Biochemist: The target is the YueH-like protein from Jeotgalicoccus meleagridis: MKTASLKINNTLSTVYIMDYDNSYIISIPDITFSMKVNQEVTEEELFEEVVMYLFAFMDQDESEAASSIICSAIREI

The starting binder is an antibody Fv: VH: QVQLVQSGAEVKKPGSSVKVSCKASGYTISDHAIHWVRQAPGQGLEWIGYIVQDLEYIEYNQKFKDKATITADESTNTAYMELSSLRSEDTAVYYCARSQGGLDYWGQGTLVTVSS VL: DIQMTQSPSTLSASVGDRVTITCSASSSRRFTHWYQQKPGKAPKLLIYTTSKLQSGVPARFSGSGSGTEFTLTISSLQPDDFATYYCHQRAYKGRTFGQGTKVEVK

Folding the sequences together gives this model.
Amino acid sequence: MKTASLKINNTLSTVYIMDYDNSYIISIPDITFSMKVNQEVTEEELFEEVVMYLFAFMDQDESEAASSIICSAIREI
Amino acid sequence: QVQLVQSGAEVKKPGSSVKVSCKASGYTISDHAIHWVRQAPGQGLEWIGYIVQDLEYIEYNQKFKDKATITADESTNTAYMELSSLRSEDTAVYYCARSQGGLDYWGQGTLVTVSS
Amino acid sequence: DIQMTQSPSTLSASVGDRVTITCSASSSRRFTHWYQQKPGKAPKLLIYTTSKLQSGVPARFSGSGSGTEFTLTISSLQPDDFATYYCHQRAYKGRTFGQGTKVEVK
């Protein structure tokens, strides 16, 4: 399981990234966020999908910045 | 009542640096991303980069990552962009802009002229 | 890197004309924003998130599109609409403005 740090509302939150059956499970418990994405997607597809799910929790620029941070963490796996 | 006021025009020699300020009023600067955009004389708009303070995240256009340094100071409600190793090709109007959906408020622009 | 191509680069039109400006991206994009700029002025946001009209922008402006093709439409051109228009894409690897479309009097 990989972790990353993400600052949300001035609070440092942990992002959990778990391998599960050809997918990543990406979870941010502090904001009750969870999503599943296929490991075979391109990094651009991963970025866009994470943005789409995060948009319910933050504005568009924040979603894009947070997705970039998450994609960087996954790249290091 | 949202307003972005930029520092005044600068004339610089090649090889020097310049720091452009962008003071926000009517909102707290950390609540929205700040983008930097330039426009060379007679040319189109060119995106430089942005800062998302809540996430402590800065991203640069690849072209500018060794040229521009973007910062912000929440205590003075001011964003900054420093340009280093200035060349004549860096002569342009530099804008800061707030983002909410799109770039909804723009500074008045800062002309940076690089000449010998 | 994402490349944006606006079409046309220059458009001659008369008051009352319907004007359509196209923005093509080198790869699929989720959203496009549209800006108007007059000489000596900062750009002004018209349309955000492809089709949402910015507050204070006249209803004759509209946006649409998906994938790699996005459009800005002015349903009946007014004298105030002679300007340069830019599309702006949000992308995985940064942001890209189109090269601009100048709408000028015929």

How does it sit?

Structural biologist: It lies against a largely helical, acidic surface. The heavy chain (HC) surrounds target Asp61, Glu62 and Ala65 and reaches Lys7 on a strand, while light chain (LC) arginines meet target Glu44, Glu48 and Glu64. Numbering is sequential along each chain. All structures and outcomes here are predicted from modelled interfaces, not measured.

Biochemist: Does HC p.Asp31Tyr hurt binding?

Structural biologist: Yes, it is predicted to. This CDR-H1 aspartate has no steady contact. Tyrosine packs against target Asn10 and hydrogen-bonds to it, but salt bridges to target Lys7 and Glu44 disappear, perhaps outweighing the gain. The starting design remains our reference, the best so far.

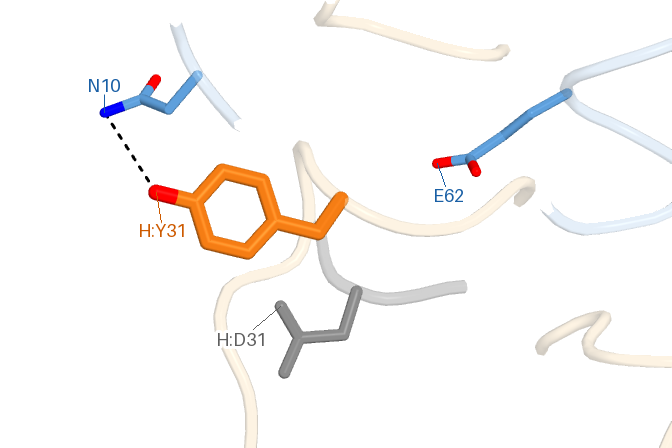
HC p.Asp31Tyr with target Asn10 and Glu62, showing the old side chain gray, the new one orange and target residues blue. Each close-up shows one of several predicted models, with close polar atoms joined by dashes; some don't hold up in repeat predictions, and the text doesn't count them.

Biochemist: What happens to affinity with HC p.Asp54Ser?

Structural biologist: Predicted affinity rises. In CDR-H2, aspartate sits near the like charge of target Glu62, whereas serine hydrogen-bonds to it. Trading repulsion for attraction probably explains the gain. This becomes the reference.

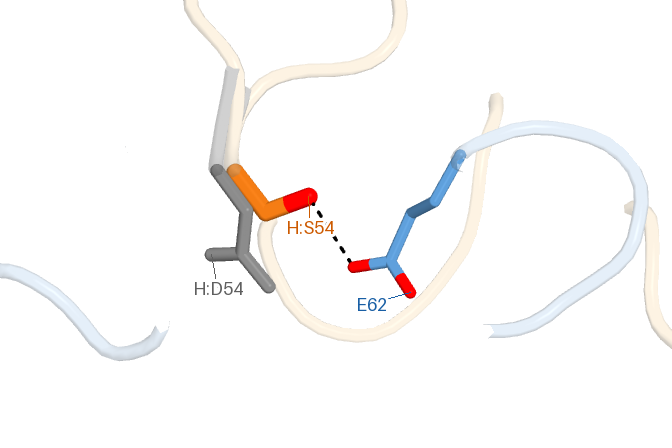
HC p.Asp54Ser with target Glu62.

Biochemist: Assess whether HC p.Tyr57Phe damages binding.

Structural biologist: It doesn't; modelled binding is stable. Either ring rests on target Ala65, Ser68 and Ile69, so the hydroxyl seems dispensable. The reference keeps tyrosine.

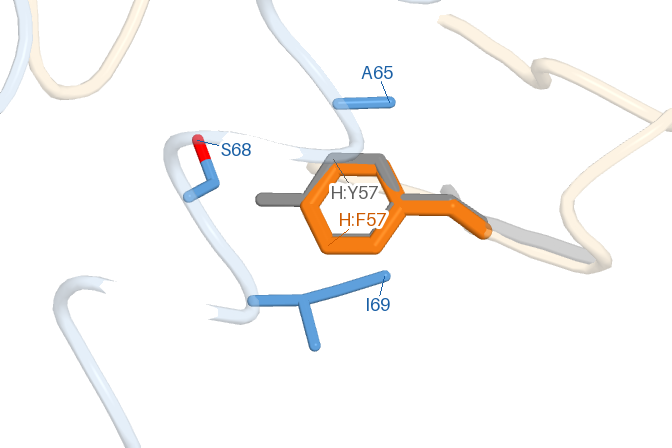
HC p.Tyr57Phe with target Ala65, Ser68 and Ile69.

Biochemist: True or false: LC p.Arg90Ser weakens the binder.

Structural biologist: False; predicted binding barely shifts. The CDR-L3 arginine lies against target Gln60 and Glu64, forming a salt bridge with the latter. Serine hydrogen-bonds to both, which may compensate. Arginine stays.

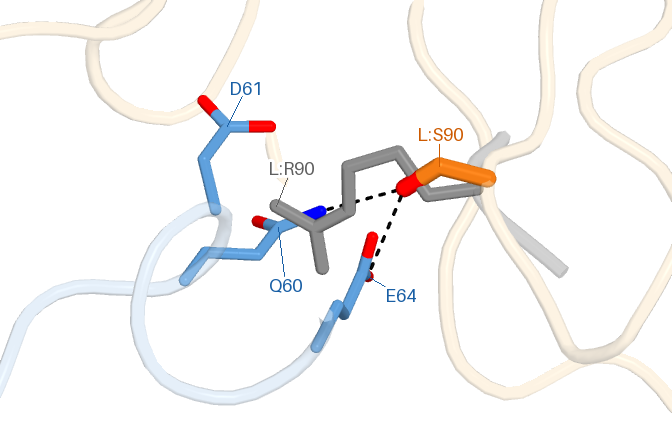
LC p.Arg90Ser with target Gln60, Asp61 and Glu64.

Biochemist: Does LC p.Tyr92Phe hurt?

Structural biologist: No, computed binding is essentially unchanged. Hydrogen bonds to target Glu43 and Arg75 go, but the ring still covers Glu43, Glu44 and Phe47, suggesting that packing matters more. Tyrosine is retained.

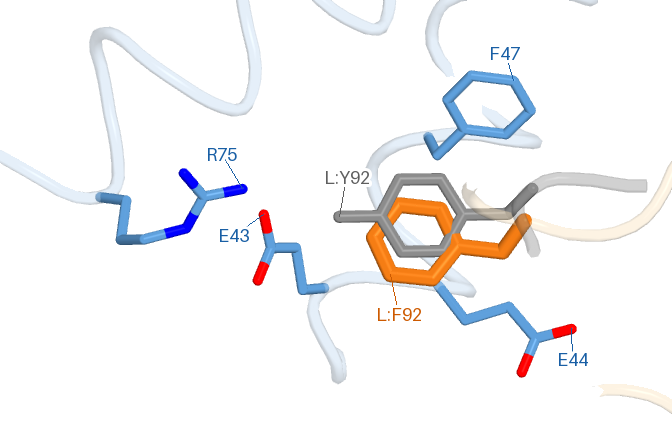
LC p.Tyr92Phe with target Glu43, Glu44, Phe47 and Arg75.

Biochemist: How does affinity respond to HC p.Glu56Asp?

Structural biologist: It rises in the prediction. Both acids touch target Lys7 and form a salt bridge with it, so the contacts don't explain the difference, though a shorter side chain may lose less freedom on binding. Asp56 joins Ser54 in the reference.

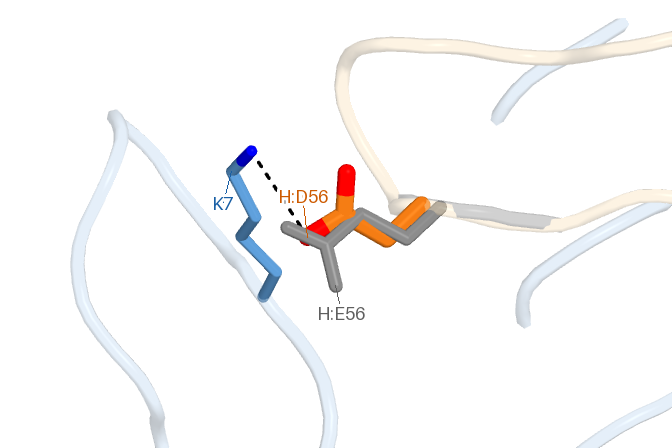
HC p.Glu56Asp with target Lys7.

Biochemist: Assess whether HC p.Ser54Trp does damage.

Structural biologist: It does; predicted binding suffers badly. Tryptophan keeps a hydrogen bond to target Glu62 and adds packing, but HC Val52 loses Glu62 and HC Asp56 loses Lys7 altogether. The bulky ring probably displaces its neighbours, so serine stays.

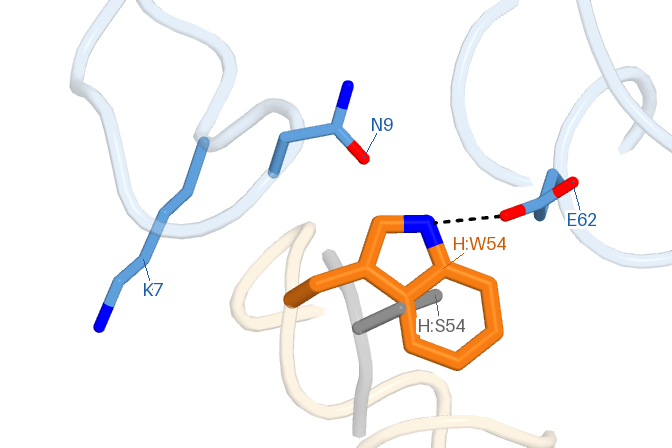
HC p.Ser54Trp with target Lys7, Asn9 and Glu62.

Biochemist: True or false: HC p.Leu103Tyr makes a weaker binder.

Structural biologist: False, the predicted binding is stronger. Neither residue at this CDR-H3 position touches the target steadily, and LC Arg30 even loses its packing on target Met52. The contacts leave the gain unexplained. Tyr103 is carried into the reference.

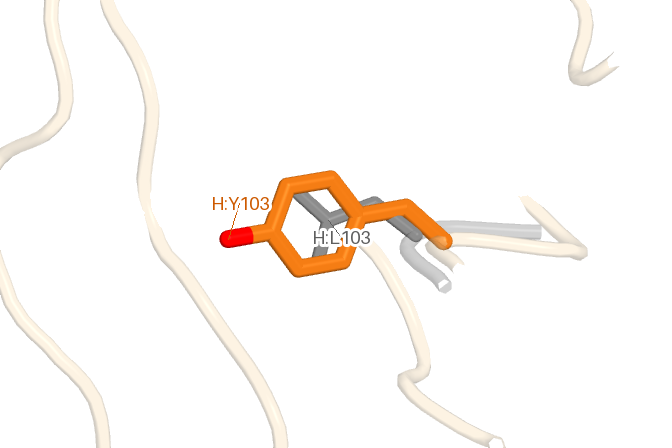
HC p.Leu103Tyr, with no target residue close enough to draw.

Biochemist: Does HC p.Val52Asp hurt binding?

Structural biologist: Yes, severely, by prediction. Valine nestles against target Asp61, Glu62 and Ala65. With aspartate the pose shifts: it pairs with target Lys7, while HC Ala33 and His35 lose Asp61, and HC Ser54 loses Glu62. The two target acids likely repel the new charge. The reference stands.

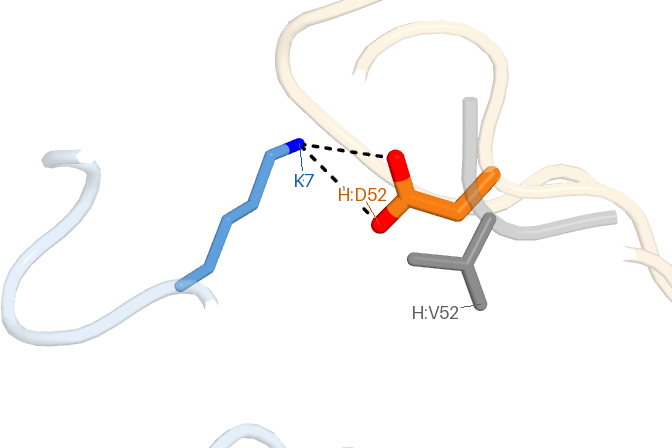
HC p.Val52Asp with target Lys7, the old binder laid onto the new pose.

Biochemist: What happens to affinity with HC p.Glu59Lys?

Structural biologist: Computed affinity falls sharply. Either residue only grazes target Ser68. HC Tyr57 gains a hydrogen bond to that serine and HC Asp56 loses its packing on target Lys7, which hardly accounts for so large a drop. Glutamate stays.

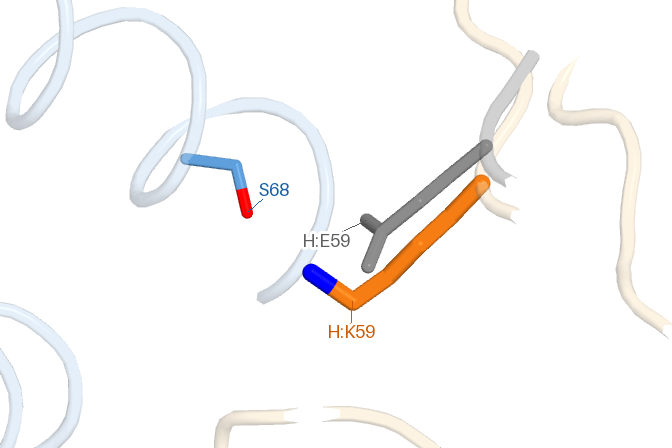
HC p.Glu59Lys with target Ser68.

Biochemist: Assess whether HC p.Val52Leu damages binding.

Structural biologist: It does, heavily, in the model. Leucine keeps target Asp61 and Glu62 but loses Ala65. The HC Ser54 hydrogen bond and HC Asp56 packing also go. With aspartate faring poorly too, this site seems to need a compact nonpolar residue, and valine remains.

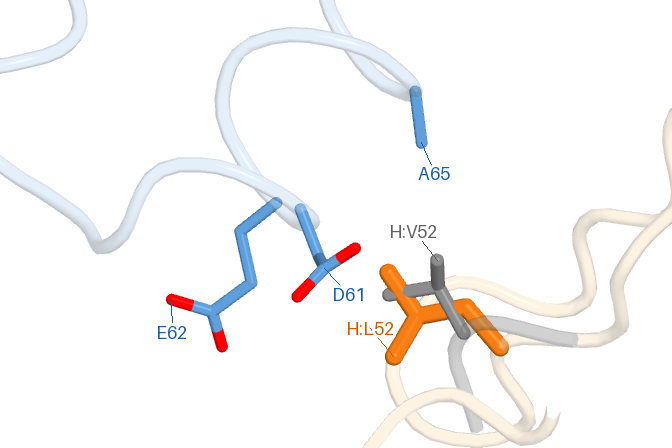
HC p.Val52Leu with target Asp61, Glu62 and Ala65.

Biochemist: True or false: HC p.Asp56Leu weakens binding.

Structural biologist: True, it is predicted to be weaker. Leucine still lies against target Lys7 but cannot form the salt bridge that both acids make, so charge appears to matter. The reference keeps aspartate.

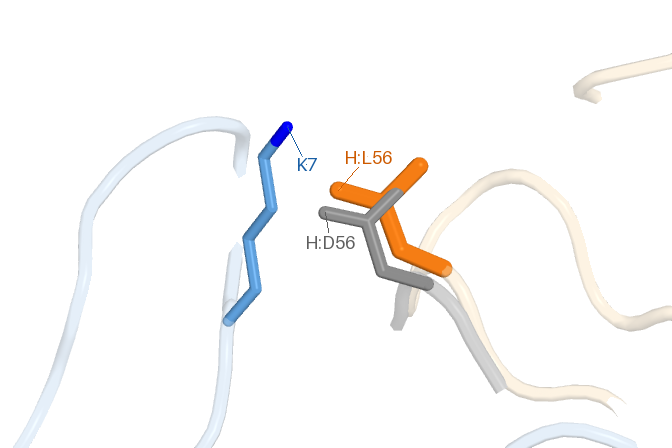
HC p.Asp56Leu with target Lys7.

Biochemist: Does HC p.Asp31Glu hurt?

Structural biologist: No, expected binding is much the same. In the current reference, aspartate only brushes target Asp59, as does glutamate. This peripheral position seems to tolerate another acid more readily than a large ring. The mutation is not carried forward.

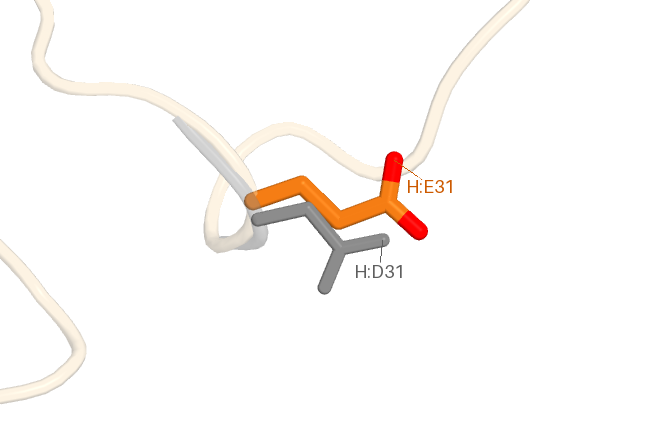
HC p.Asp31Glu, with no target residue close enough to draw.

Biochemist: What does HC p.Ala33Tyr do to affinity?

Structural biologist: Predicted affinity drops steeply. Alanine sits against target Asp61; tyrosine keeps that contact and adds packing and a hydrogen bond with Glu62. Those additions don't explain a loss, though crowding is plausible. Alanine stays.

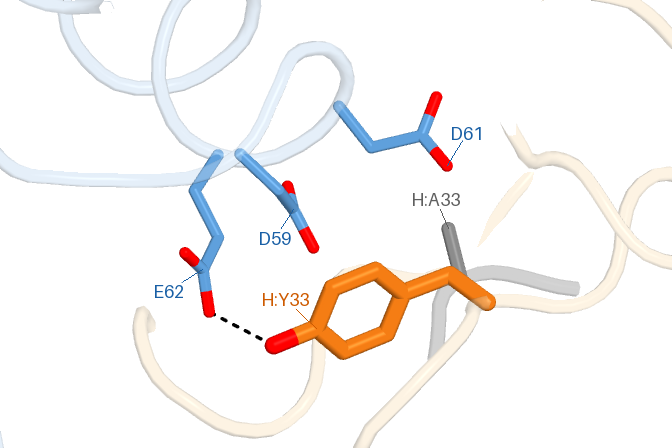
HC p.Ala33Tyr with target Asp59, Asp61 and Glu62.

Biochemist: Assess whether HC p.Leu55Pro damages binding.

Structural biologist: It does; modelled binding suffers greatly. Proline keeps leucine's contacts with target Leu6, Glu62, Ala65 and Ala66 and adds Ile69. But HC Ser54 switches from target Glu62 to the Lys7 backbone, and HC Asp56 stops packing on Lys7, suggesting that proline distorts the loop. Leucine is retained.

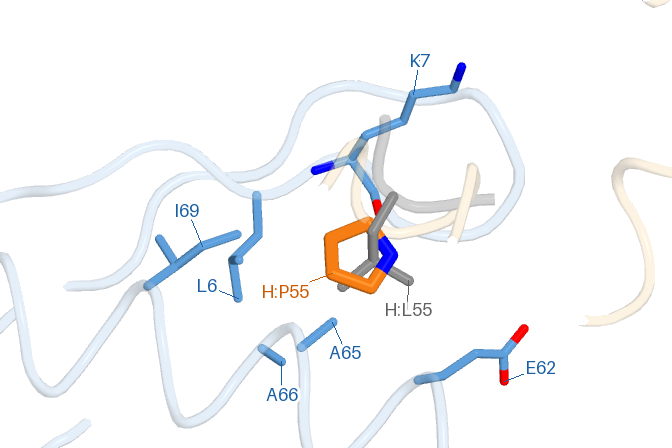
HC p.Leu55Pro with target Leu6, Lys7, Glu62, Ala65, Ala66 and Ile69.

Biochemist: True or false: in the next step, LC p.Arg95Lys weakens the binder.

Structural biologist: False; computed binding hardly moves. Arginine's salt bridge to target Glu64 gives way to a glancing contact, but LC Arg29 gains one to target Glu48, possibly offsetting the loss. The reference is unchanged.

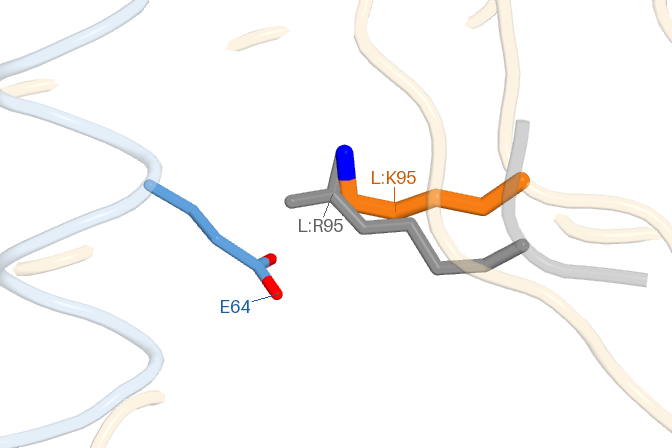
LC p.Arg95Lys with target Glu64.

Biochemist: Which design is best overall?

Structural biologist: The one carrying HC p.Asp54Ser, p.Glu56Asp and p.Leu103Tyr. It is predicted to bind far better than the start, with a confidently modelled interface: VH: QVQLVQSGAEVKKPGSSVKVSCKASGYTISDHAIHWVRQAPGQGLEWIGYIVQSLDYIEYNQKFKDKATITADESTNTAYMELSSLRSEDTAVYYCARSQGGYDYWGQGTLVTVSS VL: DIQMTQSPSTLSASVGDRVTITCSASSSRRFTHWYQQKPGKAPKLLIYTTSKLQSGVPARFSGSGSGTEFTLTISSLQPDDFATYYCHQRAYKGRTFGQGTKVEVK

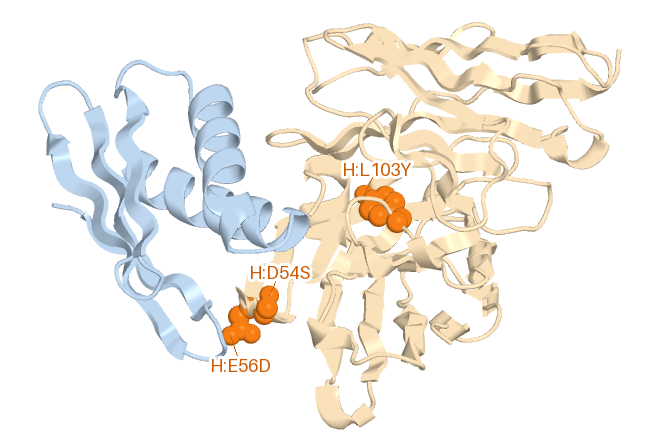
The final complex, with the target pale blue, the binder pale orange and side chains that differ from the start as orange spheres.

Biochemist: So what does this target want from a binder?

Structural biologist: The predictions favor a closely fitted CDR-H2: compact, nonpolar Val52 against target Asp61, Glu62 and Ala65, small, neutral Ser54 bonding to Glu62, Leu55 on the patch around Ala65 and Ala66, a short acid at 56 for Lys7, and an aromatic ring at 57. HC His35 and Ser99 hydrogen-bond to target Asp61, with small HC Ala33 alongside. Tyrosine at HC 103 and glutamate at HC 59 are preferred, for unclear reasons.

The LC supplies arginines for the target's acids and a ring at 92 against Phe47, and it tolerates the single mutations at 90, 92 and 95. On the HC, the predictions argue against large rings at 31, 33 or 54, acids at 52 or 54, leucine at 52, proline at 55, loss of charge at 56 and lysine at 59. Extra contacts alone are a poor guide, especially when they come at the expense of those with target Glu62 and Lys7.